Engineer: The target is a mannose-6-phosphate isomerase type II C-terminal domain-containing protein: MTPFKRNIETFTVERPWGRFEQFTQNEVTTVKLHFIEPNKSLSLQYHNHRDELWHIVSGYPILTIGENKINAKPGDEFMIAKLEKHRIEAKDDVVQLLEISYDNNFDEEDIIRIEDKYGRA

The starting nanobody is: QVQLVESGGGLVQAGGSLRLSCAASGRTFSLFLMGWFRQAPGKEREFVAAIRLRSGTTYYADSVKGRFTISRDNAKNTVYLQMNSLKPEDTAVYYCAASLISRDTLDESDFHYWGQGTQVTVSS

Modelled complex:
């Protein structure tokens, strides 16, 4: 039984000039911005060693997280645990996805593809 | 993959108090938000209160603000609703709910896991 985890926190601060959103502070992370073309998707996948924060920068994608399919919109955030299967699929718009991976020893090869439209599984 | 189990409902006189509990089990790491909805007979289900699991930020429906307090115990994967100064109009089935989305607005459709419900009855 896994307790609620509270070691990753994002927040927004209002300022006279606008606002900022802070995703991490003094954490070892790898950050990627994904550009997913209309009607394209990432593989259905999971990772053994990292948790991920997903922030939808633009687009209206469909997310798979575990057994849930979720219609997302700009500003939505999701936390994806290690071993959790996940996928993001663009509909009619380009999707920009900000991905922050929390792992002291990030390994691009730490990926298990369950389904892949592009033959890489 | 997440199960929610409510407890603490019952019969109470107006002006009284009850504390509801909702225990979450399974893959709870991905949850951003837990909260409570309620449904009175013949009415649509309505939002009551919610808490962001990481920050502790709370949200309340106007009808319960000042009387109900939502809290969490992360070590036990449990959220509580302390209901004080209860009124007959608080009578309803109370449902625990949990969300995978961190989003600015709270809509019933943003909650992906639901408990079975617990009856709260406030007599005059």
């Amino acid at each position: 039984m896994t307790p609620f985890k509270r070691n990753i926190e994002t927040f927004t601060v209002e300022r006279p000039w606008g606002r900022f959103e802070q995703f991490t502070q003094n954490e070892v992370t790898t950050v990627k911005l994904h550009f997913i073309e209309p009607n394209k998707s990432l593989s259905l996948q999971y990772h053994n060693h990292r948790d991920e924060l997903w922030h939808i920068v633009s687009g209206y994608p469909i997310l798979t997280i575990g057994e849930n399919k979720i219609n997302a919109k700009p500003g939505d955030e999701f936390m994806i645990a290690k071993l959790e299967k996940h996928r993001i699929e663009a509909k009619d718009d380009v999707v920009q996805l900000l991905e922050i991976s929390y792992d002291n020893n990030f390994d691009e090869e730490d990926i298990i593809r369950i389904e892949d439209k592009y033959g890489r599984a | 993959q997440v199960q929610l189990v409510e407890s603490g409902g019952g019969l109470v006189q107006a002006g009284g108090s009850l504390r509801l509990s909702c225990a979450a089990s399974g893959r709870t790491f991905s949850l951003f938000l837990m909260g409570w909805f309620r449904q009175a007979p013949g009415k649509e289900r309505e939002f009551v209160a919610a808490i962001r699991l990481r920050s502790g930020t709370t949200y309340y429906a106007d009808s319960v603000k000042g009387r109900f307090t939502i809290s969490r115990d992360n070590a036990k994967n449990t959220v509580y609703l302390q209901m004080n100064s209860l009124k007959p109009e608080d009578t309803a089935v109370y449902y625990c709910a949990a969300s995978l989305i961190s989003r600015d607005t709270l809509d019933e459709s943003d909650f992906h896991y639901w408990g079975q419900g617990t009856q709260v009855t406030v007599s005059s």

Analyst: All structures and outcomes here are computed predictions, unconfirmed by experiment.

Engineer: Numbering each chain sequentially, the first round makes F29A/F32W in the binder's CDR1. F29 rests against target D51, M79 and A81, and F32 against target E77, F78 and M79. What happens?

Analyst: The pair is predicted to strengthen binding and becomes the template. A29 only grazes the target, while W32 reaches target L53 alongside F78 and M79. The larger ring may fill this hydrophobic patch better, though neither substitution is tested alone.

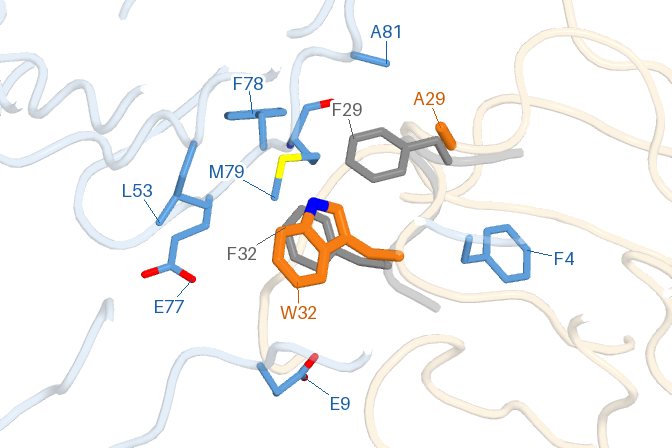
F29A/F32W near target L53, F78, M79 and A81, with old side chains gray, new ones orange and target residues blue. The close-ups each come from a single predicted structure, whose polar contacts are dashed; some don't hold up in repeat predictions, and the text doesn't count them.

Engineer: In CDR3, S102 pairs its backbone with that of target E77. What about S102N?

Analyst: Predicted affinity rises, and N102 joins the template. It keeps the backbone pairing and adds a hydrogen bond to E77, probably because the amide reaches farther than serine's hydroxyl. Binder R27 also gains a salt bridge to target E84.

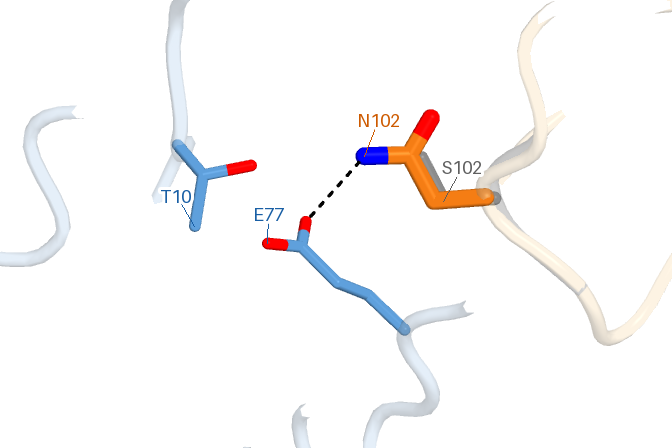
S102N beside target T10 and E77.

Engineer: And I101Y? The isoleucine lies against target I70, D76 and F78.

Analyst: It is expected to reduce affinity sharply, so I101 stays. Tyrosine retains I70 and F78 but loses D76, and binder W32 and R103 lose packing too. The site probably lacks room for a long, polar-tipped ring.

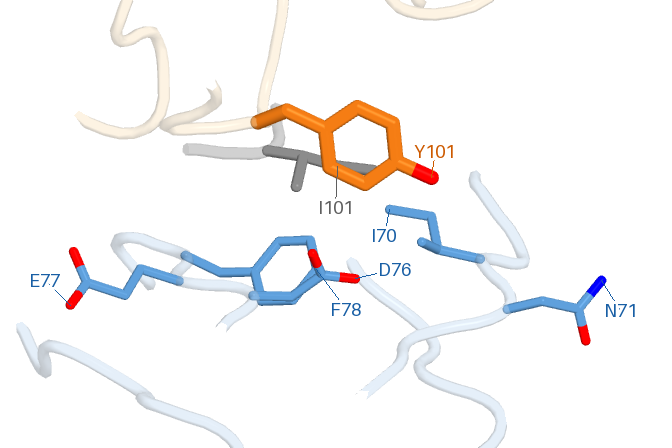
I101Y among target I70, D76 and F78.

Engineer: W32 covers target L53, E77, F78 and M79, while L100 meets target I65, N68 and I70. How does W32L/L100T fare?

Analyst: It is inferior by the score and is dropped. The binder sits differently, with L32 keeping the same partners and T100 trading its patch for a backbone hydrogen bond to target M79. Lost hydrophobic burial may be the cost.

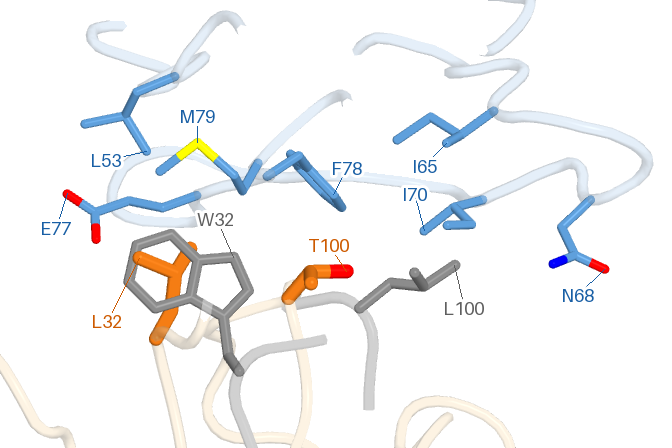
W32L/L100T with target L53, I65, I70, F78 and M79.

Engineer: What of N102W/H112R? N102 hydrogen-bonds to target E77, and H112 leans on target I70.

Analyst: Predicted affinity falls steeply, and the template stands. W102 keeps the backbone pairing but loses the side-chain bond, while R112 leaves I70 to bond with target N68 and the K69 backbone. The new polar contacts apparently cannot offset the losses, though either substitution could be responsible.

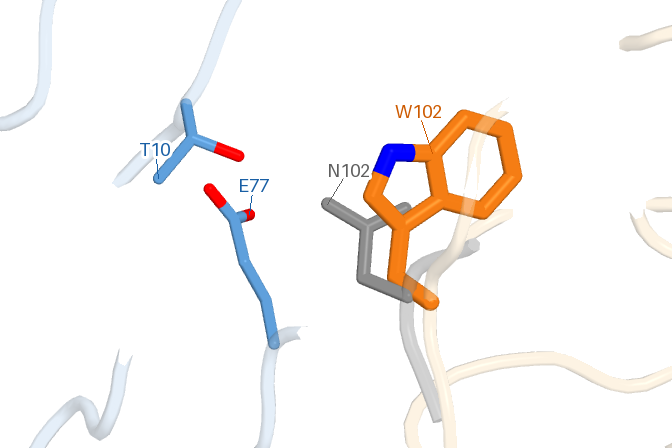
N102W beside target T10 and E77.

Engineer: Then G26D/Y113N? G26 has no stable contact, and Y113 hydrogen-bonds to target N68.

Analyst: This is predicted to weaken binding and is set aside. D26 finds no partner, and N113 scarcely reaches N68. Asparagine may be too short, although replacing a flexible glycine could also matter.

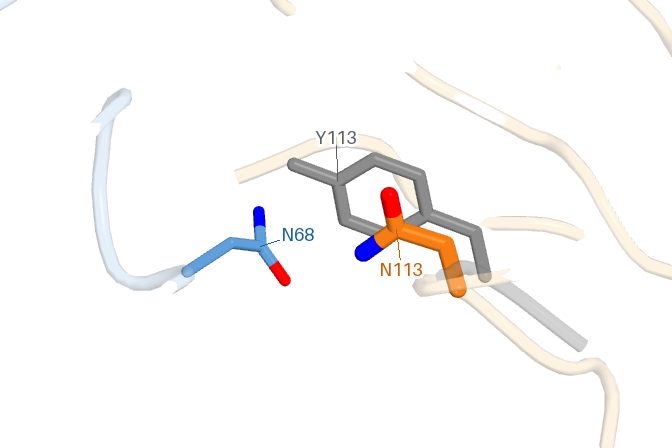
Y113N near target N68.

Engineer: In CDR2, the S55 backbone bonds to target E9. Does S55N matter?

Analyst: Predicted affinity is essentially unchanged, so S55 remains. N55 only brushes E9, suggesting that this bond contributes little.

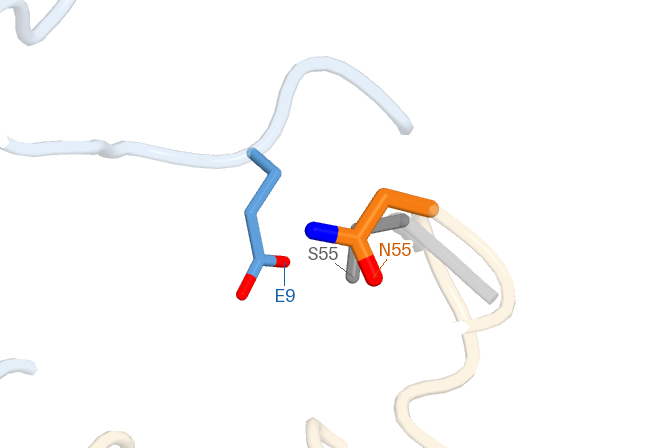
S55N near target E9.

Engineer: T28 bonds to the backbone of target T2 and touches target F4. What does T28Y do?

Analyst: It is about level by the score and is not adopted. Y28 holds no lasting contact, while binder Q1 now touches target G66. The threonine's contacts appear dispensable.

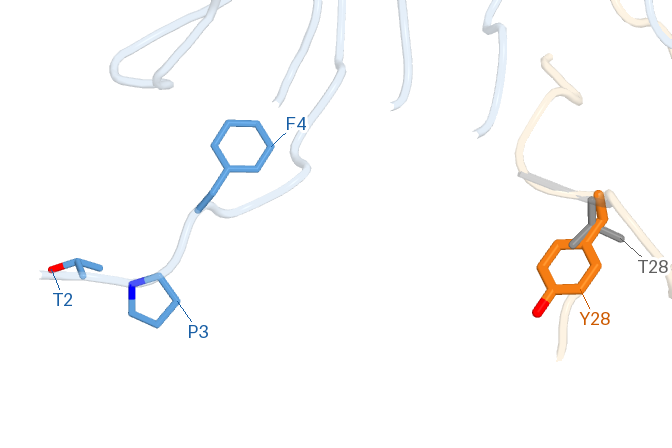
T28Y near target T2, P3 and F4.

Engineer: S55G/N102S changes the residues bonding to target E9 and E77, respectively. What follows?

Analyst: It is expected to reduce affinity, leaving the template as it is. Both backbone bonds survive, but S102 lacks the side-chain bond to E77. That loss is the likely cause, mirroring the second round.

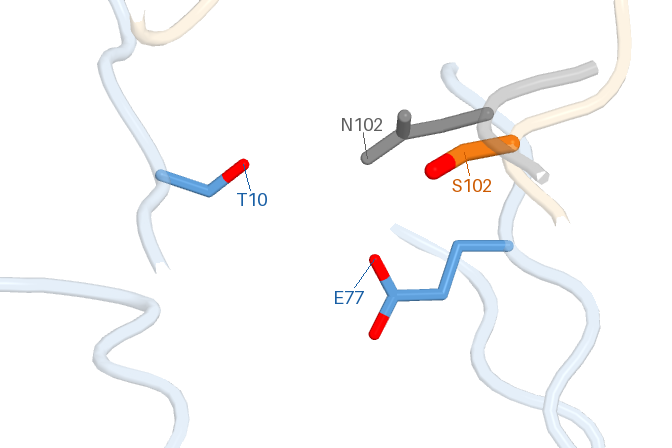
N102S beside target T10 and E77.

Engineer: How about R27Y/L53V? R27 contacts target L83 and E84, with a bond to the L83 backbone and the E84 salt bridge. The binder's L53 touches target F4.

Analyst: Predicted affinity holds roughly steady, and neither is kept. Y27 preserves the packing and hydrogen bond without the salt bridge, while V53 lets go of F4. Unless opposing effects cancel, position 27 seems not to need a charge.

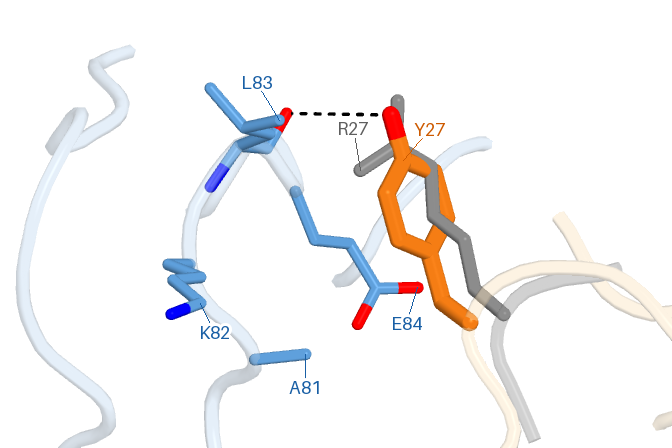
R27Y beside target L83 and E84.

Engineer: And L100W/R103L? L100 sits on target I65, N68 and I70. R103 forms a salt bridge with target D76, bonds to the target's N71 backbone and lies against its like-charged K73.

Analyst: The pair is far inferior by the score and is discarded. No reliable binding arrangement emerges, so contacts cannot explain the result. Tryptophan may crowd its patch, and leucine cannot reproduce arginine's polar interactions.

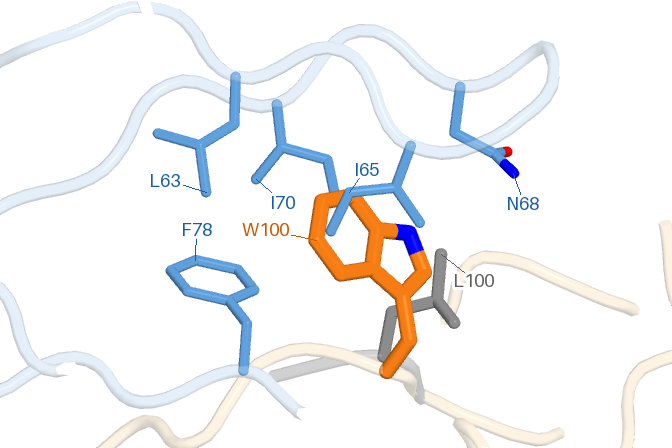
L100W laid onto the template's pose, near target I65, N68 and I70.

Engineer: What about T28Y/N102Y, where T28 contacts target T2 and F4, and N102 bonds to target E77?

Analyst: Predicted affinity falls, so both are left out. Y28 again disengages, Y102 keeps the backbone pairing without the side-chain bond, and binder R27 loses its salt bridge. Since T28Y alone is neutral, N102Y is the likelier cause.

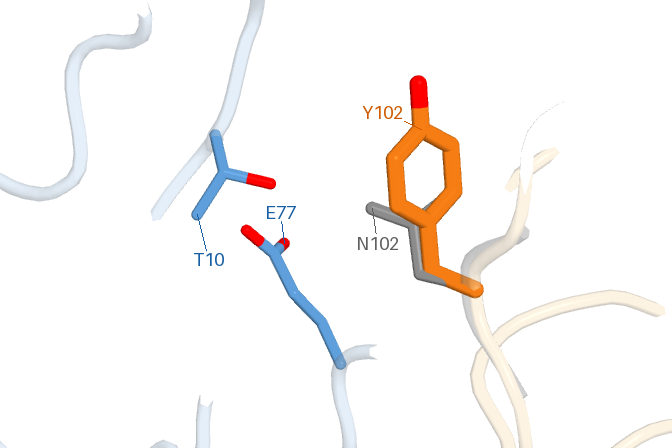
N102Y beside target T10 and E77.

Engineer: W32Y/L100A alters the tryptophan on the target's L53 and M79 patch and the leucine on its I65 and I70 patch. What is the result?

Analyst: It is predicted to weaken binding greatly, and the template stays. Y32 exchanges its packing for a bond to the M79 backbone, while A100 only skims target E77 and F78. Giving up both hydrophobic patches probably costs far more than that bond returns.

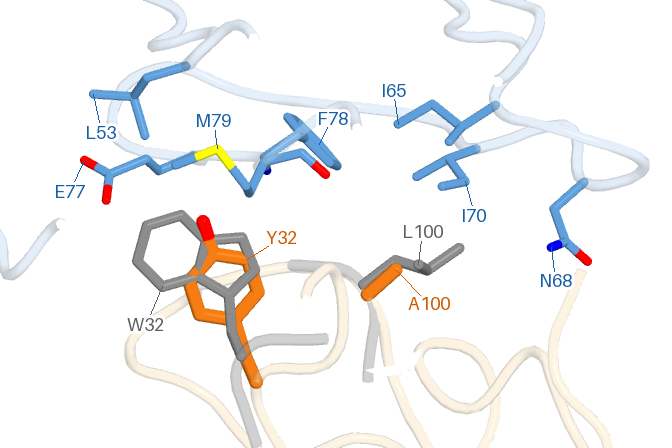
W32Y/L100A with target L53, I65, I70, F78 and M79.

Engineer: And R27F/T105S? R27 engages target L83 and E84, whereas T105 has no persistent contact.

Analyst: This is expected to enhance affinity and becomes the template. F27 forgoes arginine's polar bonds and lies across target A81, L83 and E84. Binder S30 gains hydrogen bonds to E84 and the A81 backbone. S105 makes no steady contact, so the ring's packing is the plausible explanation, though it is not isolated.

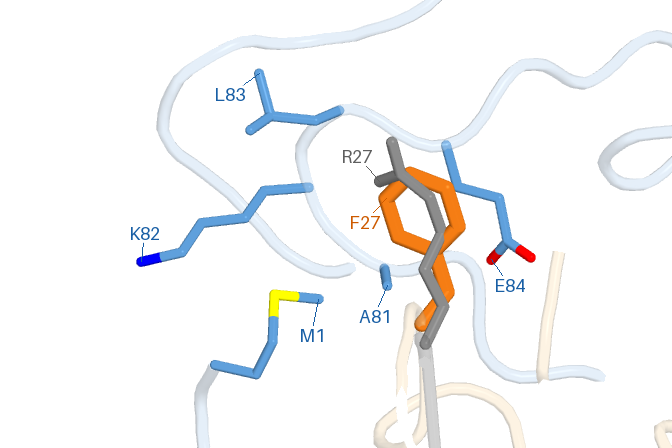
R27F beside target A81, L83 and E84.

Engineer: With F27 on those residues and H112 on target I70, what does F27Y/H112M do?

Analyst: It is inferior by the score and is not retained. Y27 keeps only a faint contact with target E84, while M112 touches target N68 and I70. Binder W32 and R54 also lose contacts. The added hydroxyl may unseat the ring, but tyrosine does pack here in R27Y/L53V, so methionine may share the blame.

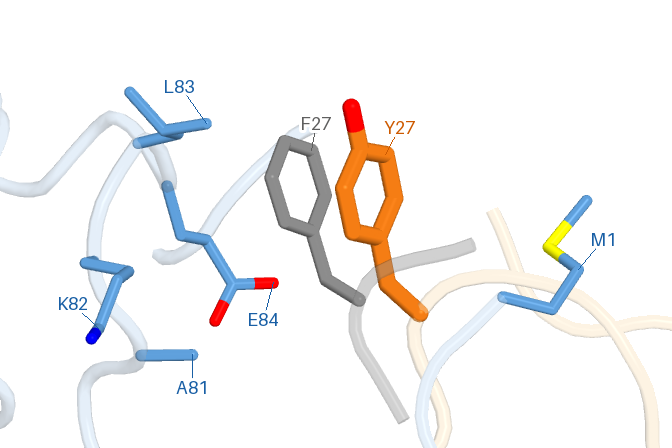
F27Y beside target A81, L83 and E84.

Engineer: Which design is best overall?

Analyst: The one carrying R27F/F29A/F32W/S102N/T105S, with a confidently modelled interface and predicted affinity far above the start: QVQLVESGGGLVQAGGSLRLSCAASGFTASLWLMGWFRQAPGKEREFVAAIRLRSGTTYYADSVKGRFTISRDNAKNTVYLQMNSLKPEDTAVYYCAASLINRDSLDESDFHYWGQGTQVTVSS

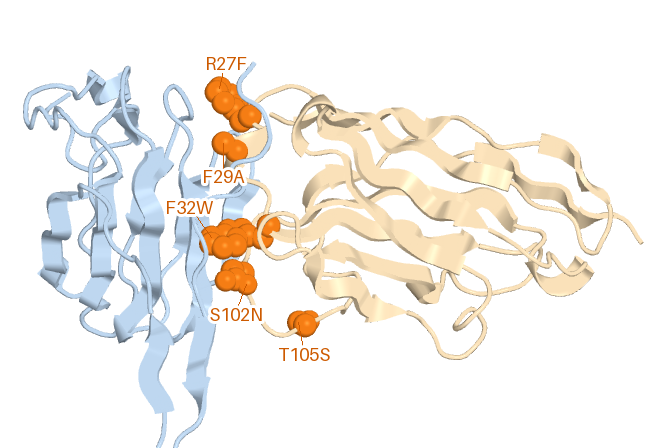
The final complex, with the target pale blue, the binder pale orange and side chains differing from the start as orange spheres.

Engineer: What does this target want from a binder?

Analyst: The predictions favor an interface carried by CDR1 and CDR3. In CDR1, they prefer phenylalanine at 27 against target A81, L83 and E84, and tryptophan at 32 over target L53, F78 and M79. In CDR3, they favor aliphatic L100 and I101 around target I70, and asparagine at 102, bonding to target E77 through both backbone and side chain. Binder R103, H112 and Y113 look worth keeping, though that evidence comes only from paired substitutions. Positions 28 and 55 tolerate the single changes tried. The predictions argue against tyrosine at 101, serine or large aromatics at 102, and shrinking 32 and 100 together.